User: What is the target, and where is its binding site?

Expert: It is a DUF1902 domain-containing protein from a Chloroflexota bacterium. The site spans an exposed strand edge, a largely hydrophobic surface between sheet and helices, and a loop near the chain's end. All structures and binding effects here are computed, not measured.

User: Here is the target: MIVLRLSCATVWVDVRLREIGGRWIASADTPDGPSLGLGHGAVEAIEEALQPFEGIVDELMASLADSPLTWP

And the starting 90-residue minibinder: MNKRKIKIKILAIIIAIIIKNAKGNGGGDEVYLDLTFVPKKKGSSKKKPKFAEVKVTSKNPKDKASLIKAFKEARSSPEFKENWKELRKQ

Folding the sequences together gives this model.
């Protein structure tokens, strides 16, 4: 199983993703604790898992905005 | 409409595409991939850098190349591009 960590200088999140019977289960582990998400798709499940971590999401998105993605 | 929801969705899209693409790496145990956003590099210009460095950490060197490729694929996806555009409008 893949555990993907997204990180920047200040925060991190570990995400695990599984599909069971057409349903998707995502778990997020962060410095602020764990969370689970369910959905009919991988994106939906991960969105639910990330809902409690607005501050971490904000920090990661700020770091991402400084990446090459902001220049296409 | 909500900046928070759009930000979460963008991260979810990136994560989903990377994890799905990493399935081709093999291995029986948990495979740990680390994608670190490095905001700045030396070049000593006051101009904002055109490219930030993405640092990849993995136990297996082949995973590094695969992760970089998956990240580039995620950035090129229509789902990412549409949500990124929407975020910039707000």
């Amino acid at each position: 199983m893949i555990v993907l960590r997204l990180s920047c200088a200040t925060v991190w999140v570990d995400v695990r993703l599984r599909e069971i019977g057409g349903r998707w289960i995502a778990s997020a582990d962060t410095p602020d604790g764990p969370s689970l998400g369910l959905g009919h798709g991988a994106v939906e499940a991960i969105e639910e898992a990330l809902q409690p971590f607005e501050g971490i999401v904000d920090e990661l998105m700020a770091s991402l905005a400084d990446s090459p993605l902001t220049w296409p | 409409m909500n900046k928070r929801k759009i930000k979460i969705k963008i991260l979810a899209i990136i994560i989903a595409i990377i994890i799905k693409n990493a399935k081709g790496n093999g291995g029986g145990d948990e495979v740990y991939l680390d994608l670190t956003f490095v905001p700045k590099k030396k070049g000593s210009s006051k101009k904002k850098p055109k490219f930030a460095e993405v640092k990849v950490t993995s136990k297996n060197p082949k995973d590094k190349a695969s992760l970089i490729k998956a990240f580039k694929e995620a950035r090129s996806s229509p789902e990412f591009k549409e949500n990124w555009k929407e975020l910039r409008k707000q």

How do they meet?

Expert: The binder's first helix lies across the hydrophobic surface, its first strand pairs with target residues Met1 to Ser7, and its later helices reach target Leu69 and its neighbors.

User: Each step makes swaps in the best design so far. First come methionine in place of Leu11, alanine in place of Leu35 and leucine in place of Lys48. Helix residue Leu11 touches target Val57, Leu60 and Met61, strand residue Leu35 meets target Leu6, and Lys48 has no regular partner. Is this variant a poorer binder?

Expert: Yes, a far poorer one by prediction, with no reliable placement on the target. Altering both interface leucines may undermine the hydrophobic core.

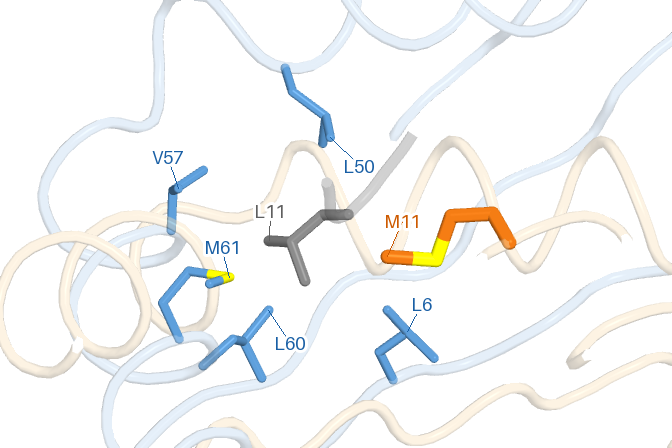
Methionine in place of Leu11, overlaid on the earlier pose near target Val57, Leu60 and Met61, with old side chain gray, new orange and target blue. These views use one predicted model apiece and draw its polar contacts as dashes; the text goes by what most predictions agree on, which may be fewer bonds.

User: Next are phenylalanine in place of Ile10, leucine in place of Asp29, phenylalanine in place of Tyr32 and isoleucine in place of Leu35. The originals touch target Met61, Met1 (faintly), Val3 and Leu6, respectively. Would that be a step backward?

Expert: Yes, predicted binding worsens greatly. The strand stays paired and Ile35 adds target Leu4, but the binder's helix loses target Val15, Trp24 and a contact with Val43. Isoleucine's branching near the backbone may disturb the helix's seating.

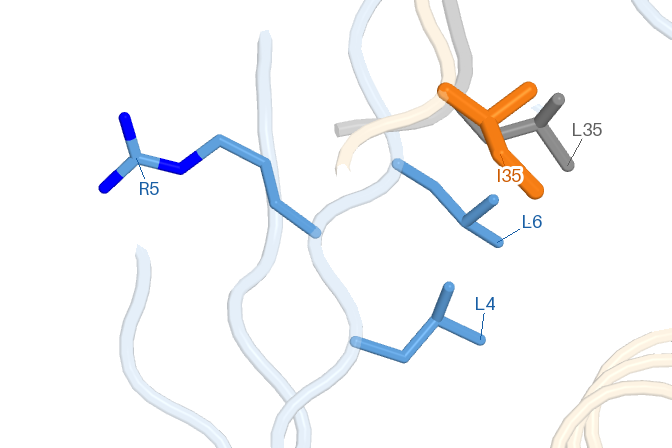
Isoleucine in place of Leu35, beside target Leu4, Arg5 and Leu6.

User: Suppose we introduce phenylalanine in place of Leu11, asparagine in place of Ile15 and tryptophan in place of Glu30. Besides Leu11's patch, this involves Ile15's contacts with target Leu4, Leu6, Val15 and Ile46, and Glu30's salt bridge to target Arg16. What would happen?

Expert: Binding would probably weaken sharply, and no dependable complex emerges. Burying a polar amide among hydrocarbons is costly, though the bulky ring and removed charge could also contribute.

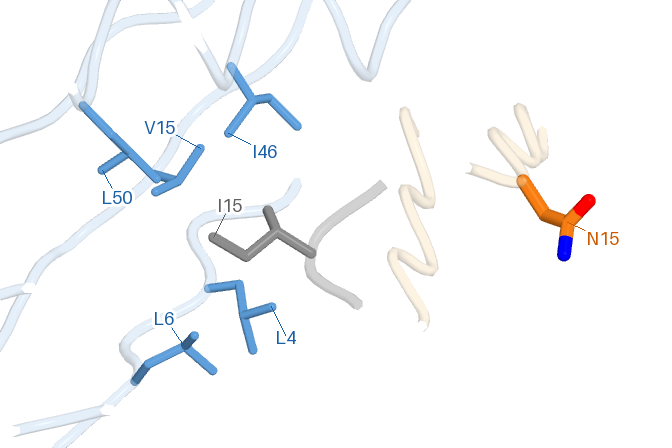
Asparagine in place of Ile15, overlaid on the earlier pose near target Leu4, Leu6, Val15 and Ile46.

User: What happens with phenylalanine in place of Leu33, isoleucine in place of Thr36 and glycine in place of Lys50? Leu33 touches target Ile2, Thr36 hydrogen-bonds to target Ser7, and loop residue Lys50 makes no lasting contact.

Expert: Binding probably improves, and this becomes the best design so far. Phe33 reaches target Leu4 as well as Ile2, while Ile36 only grazes Ser7. The backbones of binder Gly50 and Lys40 now hydrogen-bond to target Asp66. The ring may fill the interface better, and flexible glycine may let the loop settle.

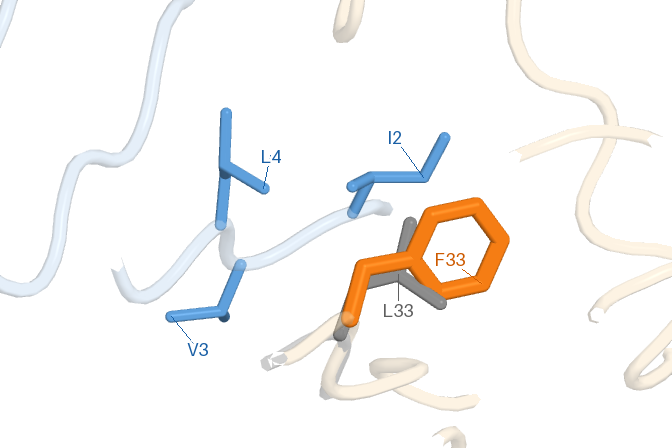
Phenylalanine in place of Leu33, beside target Ile2, Val3 and Leu4.

User: Now take leucine in place of Val31, lysine in place of Arg75, asparagine in place of Phe80 and valine in place of Leu87. Val31 pairs with target Met1 and Val3, Arg75 holds target Leu69 and Trp71, Phe80 also meets Trp71, and Leu87 brushes target Met61. Is this a poorer binder?

Expert: Yes, it is predicted to be poorer. Lys75 finds hydrogen bonds to target Leu64 and Thr70, but Asn80 and Val87 leave the interface, and Leu31 loses the Met1 pairing. Those losses may outweigh the new bonds.

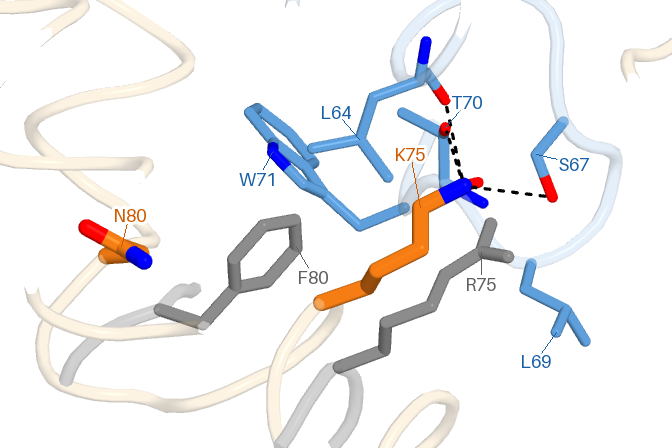
Lysine in place of Arg75 and asparagine in place of Phe80, near target Leu69, Thr70 and Trp71.

User: Consider isoleucine in place of Lys9, proline in place of Ile14, alanine in place of Arg75 and methionine in place of Phe80. Lys9 touches target Glu47, Ile14 touches target Leu64, and the other two meet the target's end loop. Would this set the binder back?

Expert: Yes, modelled binding worsens greatly, leaving no credible pose. Proline is the natural suspect, since it cannot donate the backbone hydrogen bond that the binder's first helix needs.

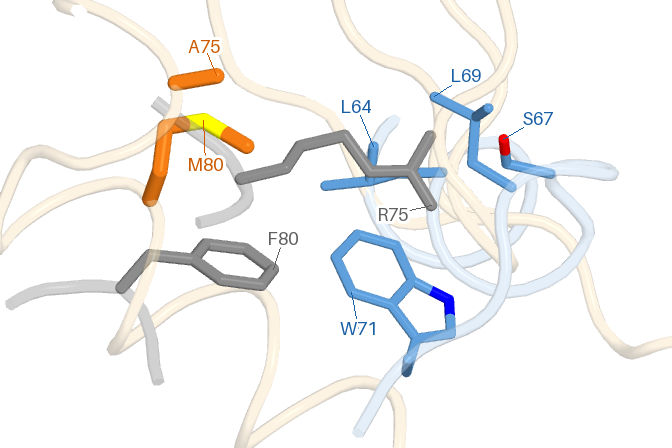
Alanine in place of Arg75 and methionine in place of Phe80, overlaid on the earlier pose near target Leu69 and Trp71.

User: Suppose the binder gets asparagine in place of Asp34, phenylalanine in place of Pro49 and phenylalanine in place of Leu87. Pro49 rests on target Pro68, while Asp34 and Leu87 skim target Arg5 and Met61. What follows?

Expert: Binding would probably weaken a great deal. Neither ring finds a stable partner, the binder shifts, and its Arg4 loses a salt bridge to target Glu54. Proline's rigidity may have helped position the loop.

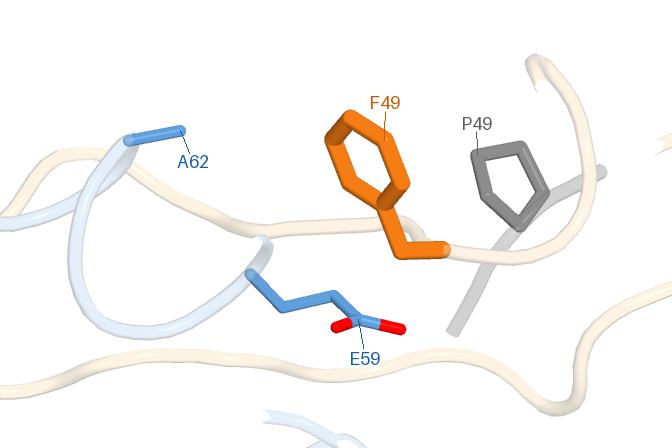
Phenylalanine in place of Pro49, with the old binder overlaid on the new pose, near target Glu59 and Ala62.

User: What about isoleucine in place of Arg4, leucine in place of Ile8, glutamine in place of Leu11 and threonine in place of Ile15? Arg4 pairs with target Glu54, Ile8 touches target Glu47, Leu50 and Val57, and the other two occupy the hydrophobic surface.

Expert: Binding probably deteriorates severely, and the binder's position becomes uncertain. Two central side chains turn polar and a salt bridge becomes impossible, which likely strips the helix of its grip.

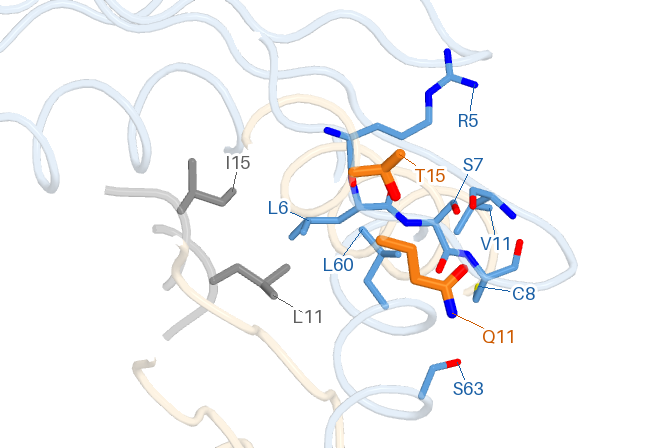
Threonine in place of Ile15 and glutamine in place of Leu11, overlaid on the earlier pose near target Leu6 and Leu60.

User: Next come tyrosine in place of Lys7, glutamine in place of Ile8 and methionine in place of Phe80. Lys7 forms a salt bridge with target Asp58, Ile8 reaches target Leu50 and Val57, and Phe80 meets target Trp71. Does this bind more poorly?

Expert: Yes, far more poorly in the prediction. The pose moves, Tyr7 and Gln8 hydrogen-bond to target Met61 and Glu47, and Met80 hardly engages. These bonds apparently cannot replace the charge pair and hydrophobic contacts.

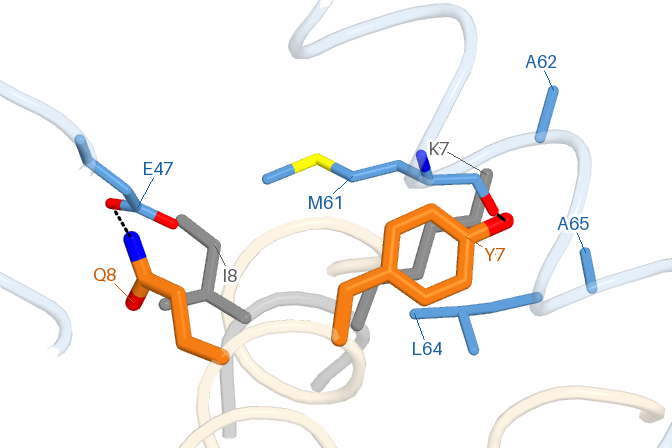
Tyrosine in place of Lys7 and glutamine in place of Ile8, with the old binder overlaid on the new pose, near target Glu47 and Met61.

User: Take methionine in place of Ile8, glutamate in place of Pro39, glutamine in place of Phe51 and methionine in place of Leu87. Ile8 sits as before, and the others lightly touch target Asp66, Pro68 and Met61, respectively. A step backward?

Expert: Yes, binding is expected to worsen. Met8 keeps the same partners, but Glu39 brings a negative charge close to target Asp66, and binder Lys40 loses its bond there. Repulsion is a plausible cause.

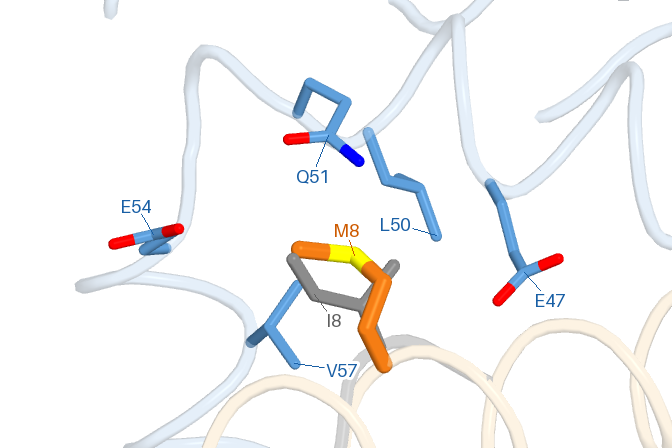
Methionine in place of Ile8, beside target Glu47, Leu50 and Val57.

User: Suppose we use leucine in place of Ile8, serine in place of Ala12 and asparagine in place of Leu35. Ile8 meets target Leu50, Ala12 nestles against target Val43, Ile46 and Glu47, and Leu35 covers target Leu6. What would binding do?

Expert: It would probably weaken greatly. Leu8 keeps its neighbors, but Ser12 loses target Val43, and Asn35 loses target Leu6 and the pairing with Arg5. Polar groups seem ill suited to these sheltered positions.

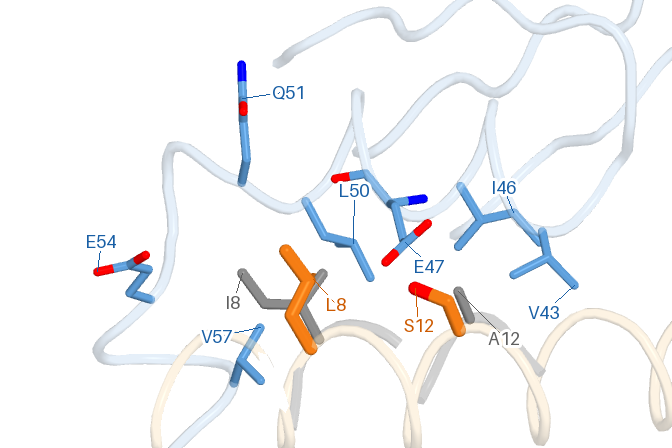
Leucine in place of Ile8 and serine in place of Ala12, near target Val43, Glu47 and Leu50.

User: What happens with methionine in place of Leu11, valine in place of Asp29, methionine in place of Val31 and tyrosine in place of Lys40? Leu11 touches target Val57, Leu60 and Met61, Asp29 and Val31 pair with target Met1, and Lys40 bonds to target Asp66.

Expert: Binding probably deteriorates sharply, with no trustworthy arrangement. Flexible methionine may fit position 11 less snugly, but the strand's start and the loop change too.

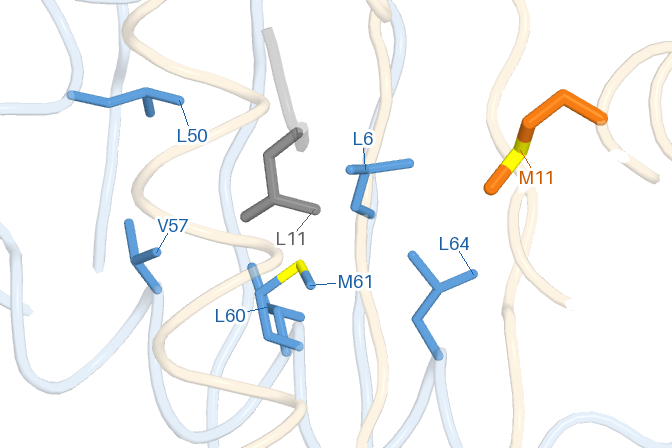
Methionine in place of Leu11, overlaid on the earlier pose near target Val57, Leu60 and Met61.

User: Now leucine in place of Ile19, leucine in place of Ser44, valine in place of Ala52 and valine in place of Arg75. Ile19 touches target Leu4, Val15 and Leu17, Arg75 bonds to target Leu69, and the others lack regular partners. Is this a poorer binder?

Expert: No, it is predicted to be better, and becomes the best design so far. Leu19 adds target Ile2, binder Ala16 meets target Ala42 and Val43, and binder Phe37 gains target Leu6. Val52 and Val75 only brush the target, and Leu44 stays clear. Closer hydrophobic packing may explain the gain, and arginine's bond appears dispensable.

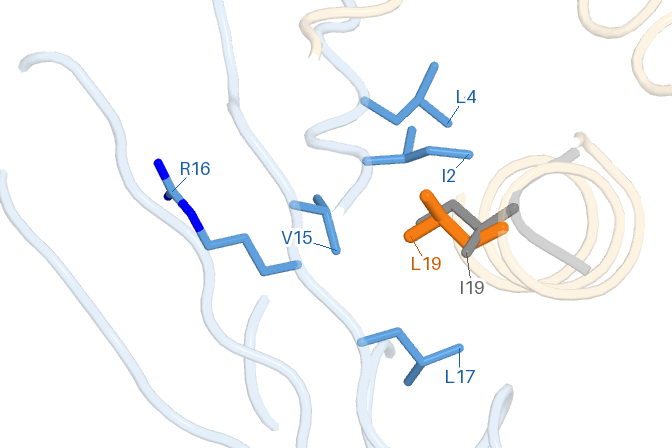
Leucine in place of Ile19, beside target Ile2, Leu4, Val15 and Leu17.

User: Consider alanine in place of Lys23, valine in place of Phe33 and phenylalanine in place of Pro49. Lys23 grazes target Ile2, Phe33 covers target Ile2 and Leu4, and Pro49 meets target Pro68. Would that lose ground?

Expert: Yes, computed binding worsens. Val33 keeps the same partners and Phe49 adds target Ser67, but binder Glu30 loses its salt bridge to target Arg16. Valine may fill less space than the ring, though the contacts give no clear answer.

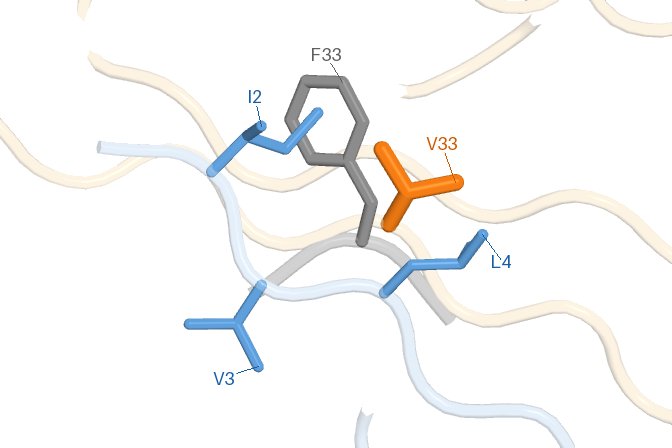
Valine in place of Phe33, beside target Ile2, Val3 and Leu4.

User: Suppose we add valine in place of Leu35, threonine in place of Ile36, lysine in place of Gly50 and leucine in place of Val52. Leu35 touches target Leu4 and Leu6, Gly50 bonds to target Asp66, and Ile36 and Val52 skim target Ser7 and Leu69. What then?

Expert: Binding would probably weaken. Thr36 regains its Ser7 bond and Leu52 reaches target Trp71, but Val35 loses Leu4, and binder Lys50 and Pro39 lose Asp66. The shorter side chain and loosened loop likely cost more than is gained.

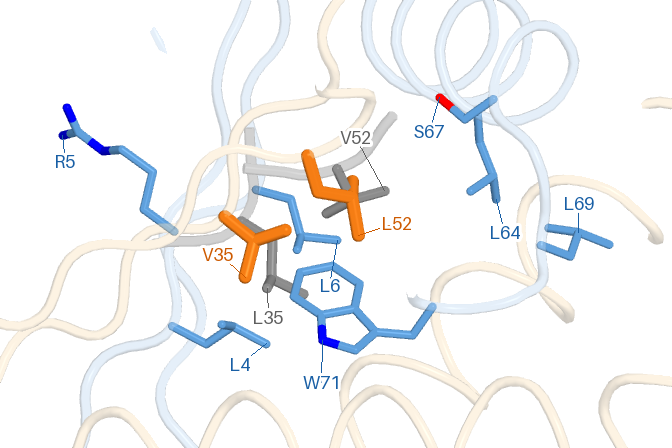
Valine in place of Leu35 and leucine in place of Val52, near target Leu4, Leu6 and Trp71.

User: What about arginine in place of Ile13, valine in place of Ile18 and leucine in place of Phe37? Ile13 touches target Val43, Ile18 target Leu4, and Phe37 target Leu6, Leu60, Ser63 and Leu64.

Expert: Binding probably deteriorates. All three keep their partners, although binder Phe33 loses target Leu4. Smaller side chains at 18 and 37 may leave the core underfilled.

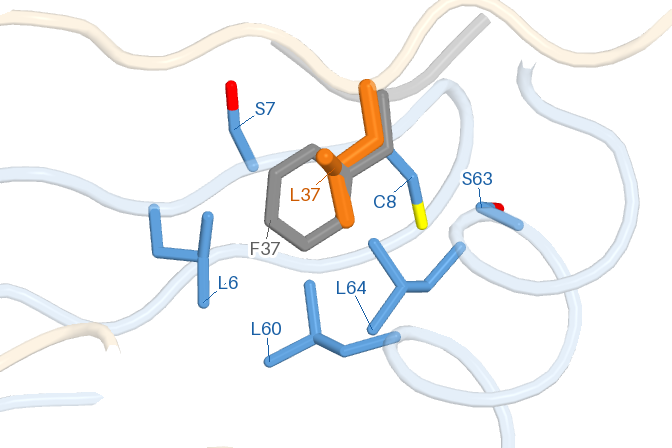
Leucine in place of Phe37, beside target Leu6, Leu60, Ser63 and Leu64.

User: Take methionine in place of Leu11, valine in place of Ile15 and leucine in place of Tyr32. The first two sit on the hydrophobic surface, while Tyr32 touches target Val3 and hydrogen-bonds to target Arg16. Is this a poorer binder?

Expert: Yes, far poorer by prediction, and it cannot be placed reliably. All the replacements are hydrophobic, suggesting that exact shape, or the tyrosine's bond, matters too.

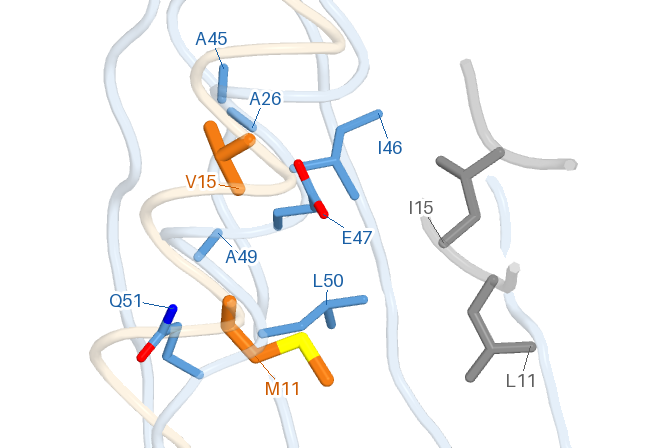
Valine in place of Ile15 and methionine in place of Leu11, overlaid on the earlier pose near target Ile46 and Leu50.

User: Next are asparagine in place of Arg4, methionine in place of Phe33, histidine in place of Gly50 and methionine in place of Phe80. The originals engage target Glu54, Ile2 and Leu4, Asp66, and Leu69, respectively. A step backward?

Expert: Yes, predicted binding worsens greatly. Asn4 keeps only a neutral hydrogen bond, both methionines lose their hydrophobic partners, and His50 touches target Asp66 without the backbone bond. Several anchors seem to weaken together.

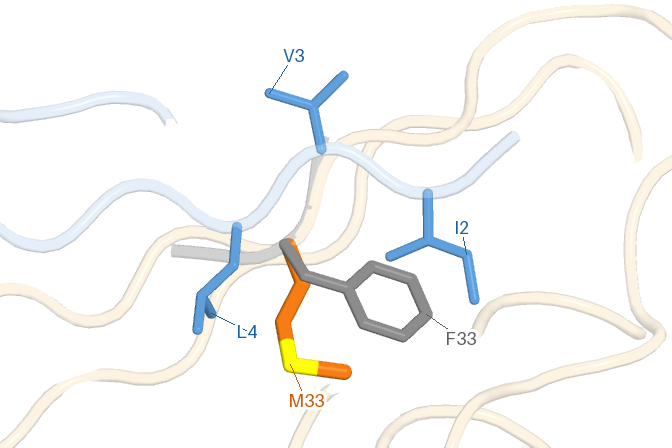
Methionine in place of Phe33, beside target Ile2, Val3 and Leu4.

User: Suppose the binder carries glutamate in place of Ile13, isoleucine in place of Pro39 and leucine in place of Lys40. Ile13 touches target Val43, Pro39 meets target Ser63 and Asp66, and Lys40 bonds to Asp66. What would happen?

Expert: Binding would probably weaken sharply. Glu13 still meets Val43 and Ile39 pairs with target Ser7, but both loop positions lose Asp66. Rearranging this loop may be the main cost.

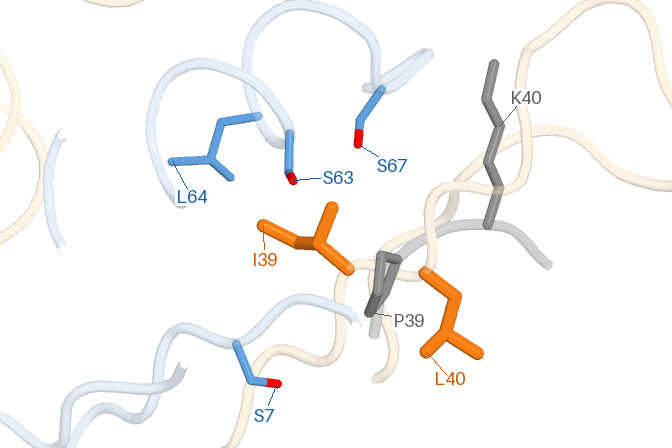
Isoleucine in place of Pro39 and leucine in place of Lys40, with the old binder overlaid on the new pose, near target Ser7, Ser63 and Leu64.

User: Which design is best overall?

Expert: The one from step thirteen: MNKRKIKIKILAIIIAIILKNAKGNGGGDEVYFDLIFVPKKKGLSKKKPGFVEVKVTSKNPKDKASLIKAFKEAVSSPEFKENWKELRKQ

It carries Phe33, Ile36 and Gly50 from step four, plus Leu19, Leu44, Val52 and Val75. Its interface is confidently modelled, and it is predicted to bind far better than the start.

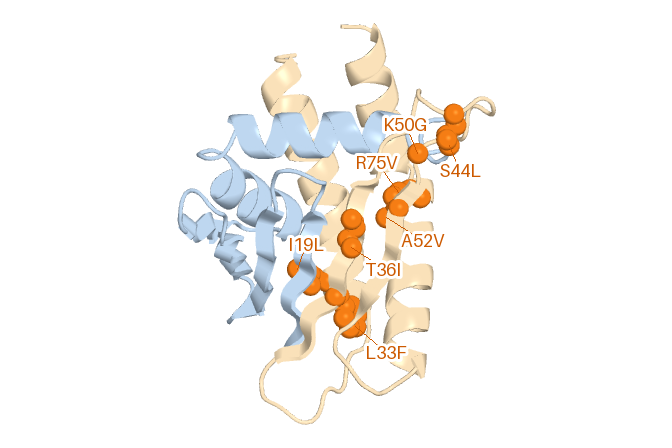
The final complex, with target pale blue, binder pale orange and side chains that differ from the start as orange spheres.

User: What does this target want from a binder?

Expert: Swaps always came in groups, so single positions are judged by inference. The predictions favor a helix presenting Ile8, Leu11, a small Ala12, Ile15 and Leu19 to the hydrophobic surface, with Arg4 and Lys7 meeting target Glu54 and Asp58. They favor a strand paired along target Met1 to Ser7, with Phe33, Leu35 and Phe37 filling the core and Glu30 and Tyr32 engaging target Arg16. Binder Pro39, Lys40 and Gly50 hold target Asp66, while Pro49 and Phe80 cover target Pro68 and Leu69.

They disfavor polar or smaller side chains in the core, proline within the helix and negative charge beside target Asp66. Binder Leu11 and Leu35 look especially worth keeping, since every variant replacing either is predicted to bind worse.